Q: How does the starting antibody Fv sit on its target, a HIT family protein from Halobacteria?

Target: MSDCVFCEIVADAESAHRLYEDDRTLAVLDDAPAATGHALVVPKAHHETLTDMPGDLASAVFWTVQRVAAGIEDALDPDGVSVVQSNGAAAGQEIGHAHVHVVPRHGDDDVTVSWPDDGEVDAETARRLRDAL

Starting design: VH: EVQLQESGPSLVKPSQTLSLTCSVTGDSKTSGQYSWIRKFPGNKLEYMGYINDRDYEEYHPSLKSRISITRDTSKNQHYLQLSSVTTEDTATYYCANGPYEYWGEGTLVTVSA VL: DIVLTQSPATLSVTPGDSVSLSCRASQSIENLLHWYQQKSHESPRLLIKYVSTSLSGIPSRFSGSGSGTDFTLSINSVETEDFGMYFCQQGYDSPTTFGGGTKLEIK

The two are predicted to dock like this:
Amino acid sequence: MSDCVFCEIVADAESAHRLYEDDRTLAVLDDAPAATGHALVVPKAHHETLTDMPGDLASAVFWTVQRVAAGIEDALDPDGVSVVQSNGAAAGQEIGHAHVHVVPRHGDDDVTVSWPDDGEVDAETARRLRDAL
Amino acid sequence: EVQLQESGPSLVKPSQTLSLTCSVTGDSKTSGQYSWIRKFPGNKLEYMGYINDRDYEEYHPSLKSRISITRDTSKNQHYLQLSSVTTEDTATYYCANGPYEYWGEGTLVTVSA
Amino acid sequence: DIVLTQSPATLSVTPGDSVSLSCRASQSIENLLHWYQQKSHESPRLLIKYVSTSLSGIPSRFSGSGSGTDFTLSINSVETEDFGMYFCQQGYDSPTTFGGGTKLEIK
């Protein structure tokens, strides 16, 4: 088998609280949650990052993210929901299998998702990105 | 303890539309995927497509131009429509909740002039 | 589409024999391979998911192995209730596909 913990979770239903499963995706509770109801959504096929996934698989993952976020709203009535997906160590990815955090939020929680806002807009960067897309 | 049951005509003429109903009873909270699969003479299984409980639809590419899967949550039913059928569509049709742990009993549909 | 090739097409055995059924994928599907049993006049029944994980209530004589492209369903000491069709299915890529099946029949 692989050394990937998410591949093991996909194949081992006993070790995780499974929330939803379809042909290509799995949702489980995070085992070290940042908040009550903190969920993870993963593709069943092993892909390290979002850009490594085929487009139809990436779409399937985000349909499941939407489903889980709606379920959190219905069941837990949070003040908000954060959806976070990180690619690469610099972005905070610790496990090399793409996973999407779906985190219930409350106004006084201690969960932090923020960016600095003091950068400058650069038109050359916009042109380079358009050319690459 | 989810139970599924297919219903609809057992005989359809070529060029007509095949329409089937899947009725679901029991608690299927762990899956919101409502699928159709068929088995041809000769024991070949083919996934046809699904609809989920958010009305997202996905179909086998070879069927995409003539298949429709819809649902009615108030009746706990989902439906298959396959247009422009030929004798090659003769098969036993199954509905299933996924990932394919619960299957209906199957219904044989014969396409014959 | 990922093609799953099952062999043999037919396997004739006496109850008590041990058998192995093969499923080969046209490309790597990792461990996203599942096994179904279908007896005459019944619906398919999921036996084993993800190569080797048995569903609740499946007899211990059924086991699965393999990875990547080559997969095996083993039945240790076949019983009379085991005769029927066996299919593999891949969940790696869309569309999901099934193998052509192996018929297990009494000798």

A: VH meets the stretch from E21 to R24 and the helix residues W63 and R67, while VL covers V10, A11 and the loop from K44 to H46. Binder residues carry VH or VL, unmarked ones are the target's, and numbering is sequential along each chain. Every structure and shift in binding here is a prediction, not a measurement.

Q: VH D53 forms a salt bridge with R67, and VL L32 rests on K44 and A45. What do VH D53S and VL L32M do?

A: Predicted affinity falls sharply, and no reliable pose emerges. Losing the charge pair may be responsible, but this variant cannot separate the changes.

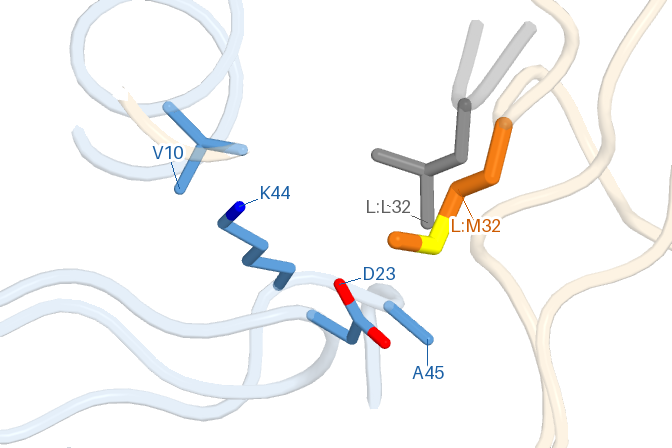
VL L32M near K44 and A45, with the old side chain gray, the new one orange and target residues blue. These views use one predicted model apiece and draw its polar contacts as dashes; only those that persist from model to model count as bonds in the text.

Q: VH Y56 lies against W63. VL Y50 touches V10, A11 and K44 and hydrogen-bonds to E21 and K44. What about VH Y56M with VL Y50L?

A: Modelled affinity falls a long way, leaving the placement uncertain. Removing both aromatic rings and their hydroxyls plausibly costs packing and hydrogen bonds.

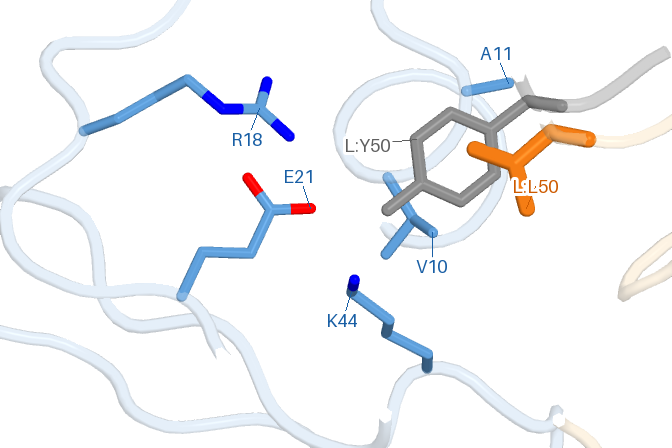
VL Y50L beside V10, A11, E21 and K44.

Q: And VH R54Y with VH Y100F? The arginine grazes R67 and A70; the tyrosine contacts and hydrogen-bonds to D23.

A: Predicted affinity holds about level, so neither is kept. VH Y54 reaches W63 and Q66, and VH Y50 bonds to R24, but VH F100 has no lasting contact. Gains and losses may cancel.

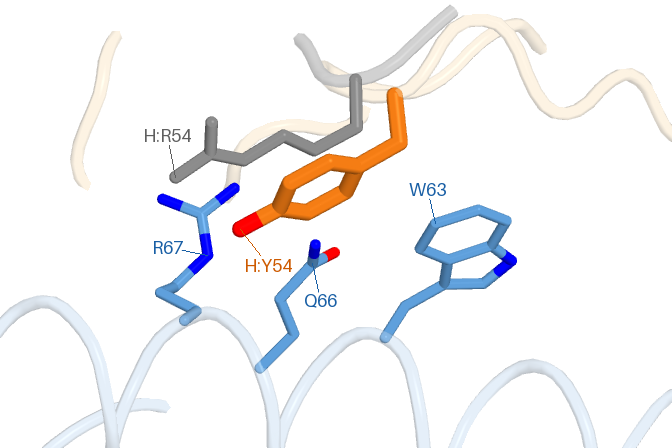
VH R54Y near W63, Q66 and R67, with the old binder overlaid on the new pose.

Q: VL E30 touches A45 and H46, bonding to the latter's backbone. How does VL E30D fare with VH R54F?

A: Computed affinity hardly moves. VH F54 settles against W63, Q66 and R67, and VH D53 adds packing with R67, while VL D30 only brushes H46. The shorter acid may give back what the ring gains.

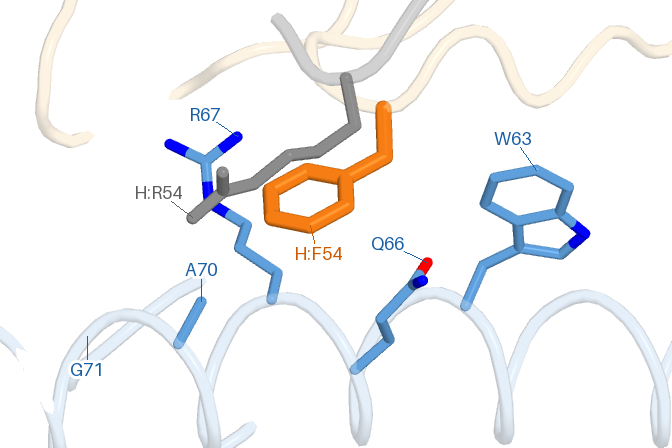
VH R54F beside W63, Q66 and R67.

Q: What if VH Y100W and VL Y50R replace the tyrosines at D23 and K44?

A: There is a large fall in predicted affinity, with no dependable pose. Arginine might be repelled by K44, and tryptophan might fit poorly.

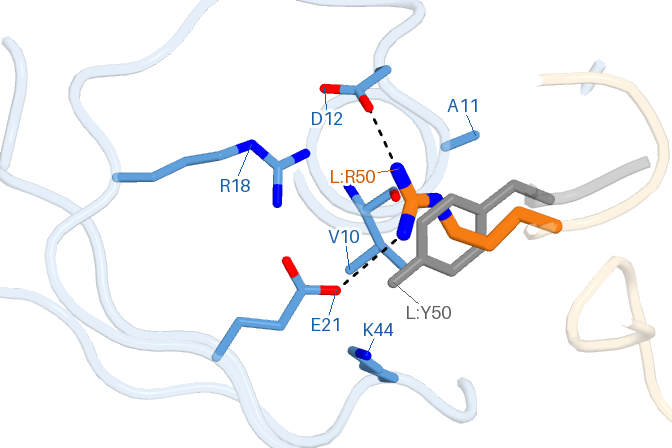
VL Y50R among V10, A11, E21 and K44.

Q: And VH Y56W with VH Y100L, replacing the tyrosines on W63 and D23?

A: Expected affinity is essentially unchanged, and the start remains the working design. VH W56 still meets W63, while VH L100 loses steady contact, suggesting that this bond to D23 is dispensable or compensated.

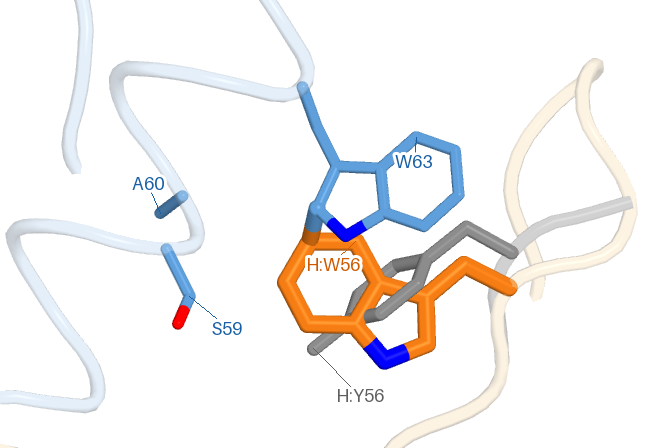
VH Y56W near S59, A60 and W63.

Q: VH Y50 has no stable contact, and VH R54 only skims the helix. What comes of VH Y50T and VH R54L?

A: Predicted affinity rises, and both enter the working design. VH L54 lies against W63, Q66 and R67, VH D53 adds packing with R67, and VH T50 just reaches D23. Removing positive charge near R67 may help, although the variants with aromatics there only broke even, so neither change earns sole credit.

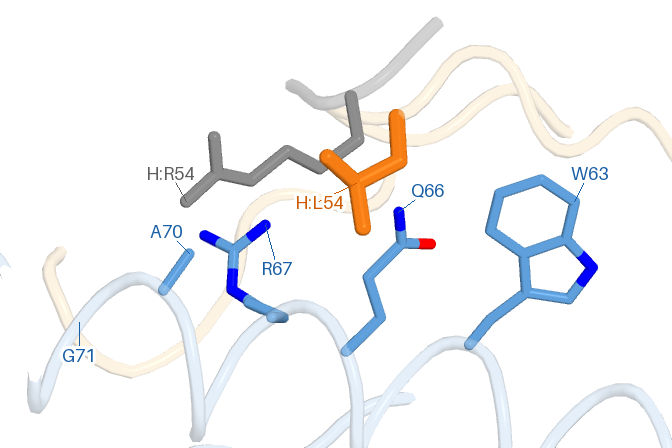
VH R54L beside W63, Q66 and R67.

Q: VH P99 sits on E21 and D22. What about VH P99A with VL Y50K, at the tyrosine covering V10, A11 and K44?

A: Modelled affinity falls steeply, and the pose is unresolved. Lysine near K44 may be unfavorable, as may losing proline's rigidity.

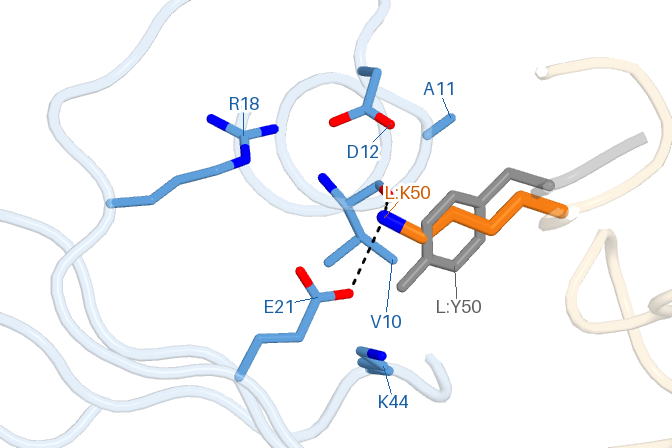
VL Y50K near V10, A11, E21 and K44.

Q: VH N52 lacks a steady partner, and VL E30 meets A45 and H46. How do VH N52H and VL E30Y fare?

A: This pair raises predicted affinity and joins the working design. In a shifted pose, VH H52 hydrogen-bonds to Y20 and touches D22, while VL Y30 covers A45 and H47. VH T30 gains R18 and VL Y92 bonds to H47, though VH L54 leaves W63 and Q66. The larger rings probably reach surface their predecessors missed.

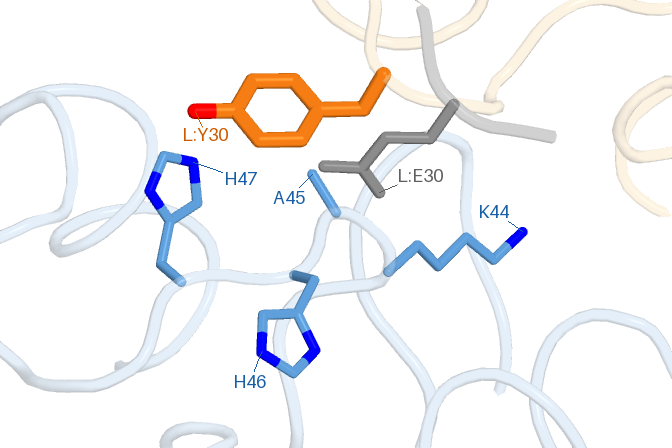
VL E30Y alongside A45, H46 and H47.

Q: VL G91 lightly touches D23 and R24, and VL T96 grazes D23. What follows from VL G91K and VL T96D?

A: Computed affinity falls heavily. VL K91 forms a salt bridge with D23 and VL D96 with R24, but the new acid also lies near D23. The pose moves and VH Q33 loses a bond to D23, so the new pairs may cost more than they supply.

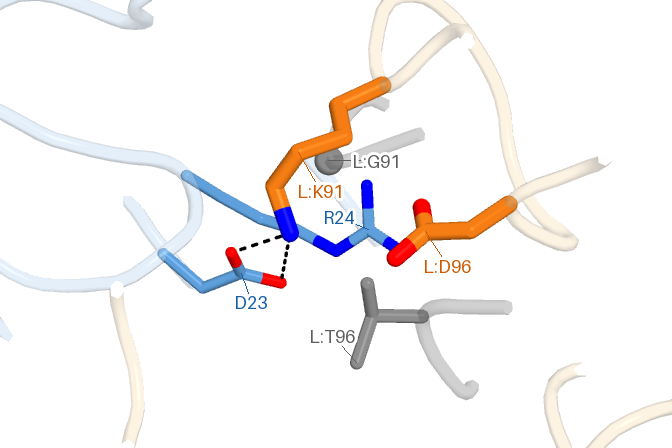
VL G91K and VL T96D beside D23 and R24.

Q: What about VH S31N and VL Y30I, where serine brushes E21 and tyrosine covers A45 and H47?

A: The prediction is a steep fall in affinity. VH N31 gains a backbone hydrogen bond with Y20 and touches E21, but VL I30 scarcely reaches H46. The binder shifts, losing the VH T30 contacts and the VH H52 bond to Y20, which probably outweighs the gains.

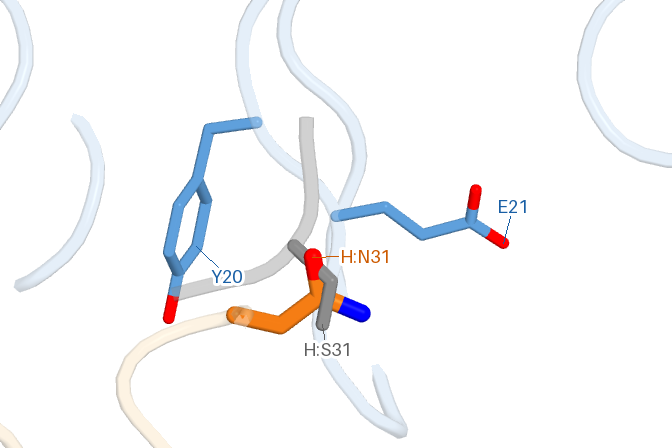
VH S31N next to Y20 and E21.

Q: VH Y100 hydrogen-bonds to D23, and VL Y50 to K44. What happens with VH Y100R and VL Y50F?

A: Predicted affinity falls far below the working design's. VH R100 forms a salt bridge with D23, and VL F50 keeps its packing without the bond to K44. The missing hydroxyl may matter, as may losing the VH T30 contacts and the VH Q33 bond to the D23 backbone.

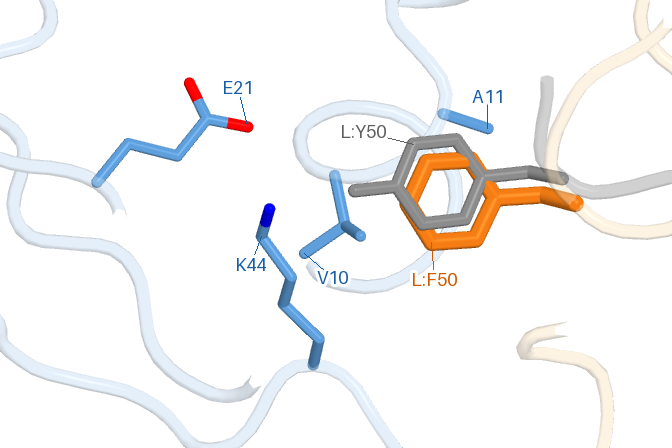
VL Y50F with V10, A11, E21 and K44.

Q: And VL L32M with VL T96I, where leucine meets K44 and A45 and threonine skims D23?

A: Modelled affinity stays much the same, and neither is adopted. Methionine preserves the contacts and isoleucine presses against D23. That gain may be offset as VH E58 nears the like-charged D23 and VL T53 loses its bond to A11.

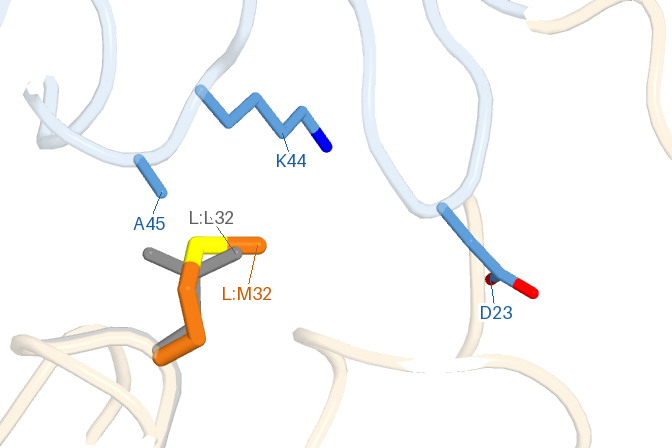
VL L32M near D23, K44 and A45.

Q: VH G32 grazes Y20 and E21. What does VH G32A do alongside VL L32Q, at that same leucine?

A: Expected affinity falls sharply. VH A32 meets Y20, and VL Q32 adds a bond to the K44 backbone. However, the pose shifts, VH T30 loses R18 and E21, and VH H52 leaves D22, probably a poor exchange.

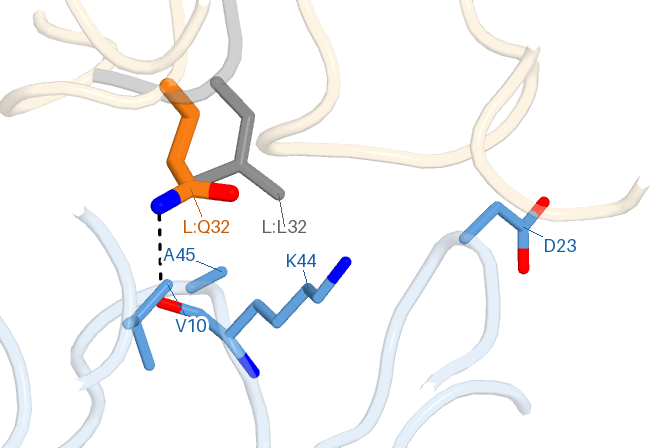
VL L32Q beside K44 and A45.

Q: VL Y92 touches A45 and bonds to H47, while VL Y50 bonds to K44. What about VL Y50H with VL Y92F?

A: A large fall in affinity is predicted. VL H50 keeps V10 and A11, bonding to the V10 backbone, but loses K44; VL F92 retains only A45. VH T30 and VH Q33 also lose contacts, so the cost may extend beyond the missing hydroxyls.

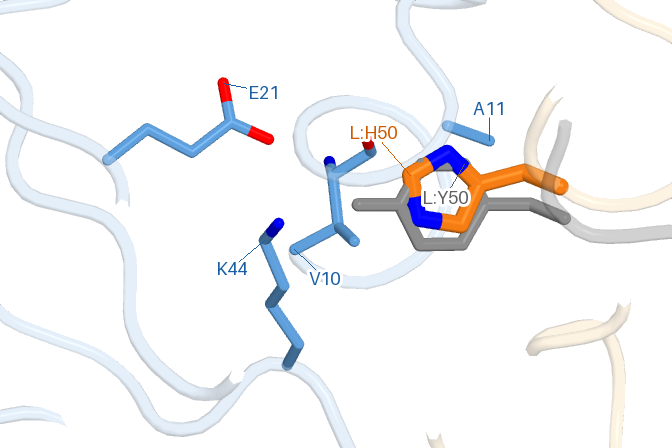
VL Y50H among V10, A11, E21 and K44.

Q: VH Q33 touches D22 and bonds to the side chain and backbone of D23. How does VH Q33Y fare with VL Y92E, at the tyrosine by A45 and H47?

A: Computed affinity falls greatly, with no trustworthy pose. Tyrosine probably cannot reproduce glutamine's paired bonds, and glutamate gives up aromatic packing.

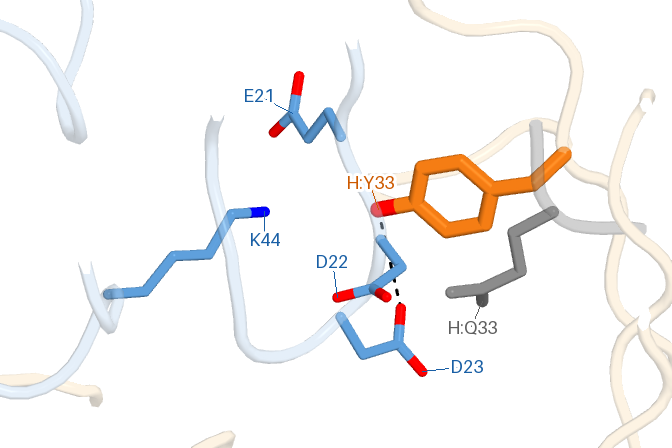
VH Q33Y near E21, D22 and D23.

Q: Which design comes out best overall?

A: The one carrying VH Y50T, VH N52H, VH R54L and VL E30Y. Its predicted affinity is far above the start's, with moderate confidence in the interface.

Final design: VH: EVQLQESGPSLVKPSQTLSLTCSVTGDSKTSGQYSWIRKFPGNKLEYMGTIHDLDYEEYHPSLKSRISITRDTSKNQHYLQLSSVTTEDTATYYCANGPYEYWGEGTLVTVSA VL: DIVLTQSPATLSVTPGDSVSLSCRASQSIYNLLHWYQQKSHESPRLLIKYVSTSLSGIPSRFSGSGSGTDFTLSINSVETEDFGMYFCQQGYDSPTTFGGGTKLEIK

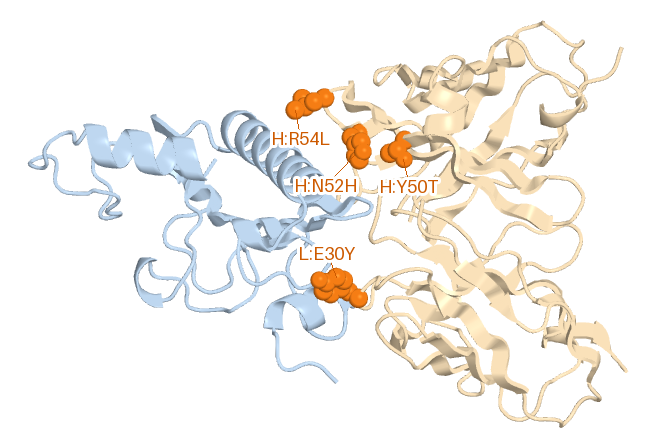
The whole final complex, target pale blue and binder pale orange, with changed side chains as orange spheres.

Q: What does this target want from a binder?

A: The predictions favor hydrogen bonds along Y20 to D23, from VH H52, the VH Q33 amide and the VH T30 backbone. At the helix, they favor acidic VH D53 and nonpolar VH L54 by R67, with an aromatic at VH 56 on W63. Around A45, they favor tyrosines at VL 30 and VL 92 and a nonpolar VL 32.

VL Y50 appears to need both ring and hydroxyl: every variant replacing it loses much predicted affinity, though always alongside another change. VH Y100 seems more tolerant. The predictions discourage adding an acid beside D23, or gaining local contacts that displace VH from R18 to D23.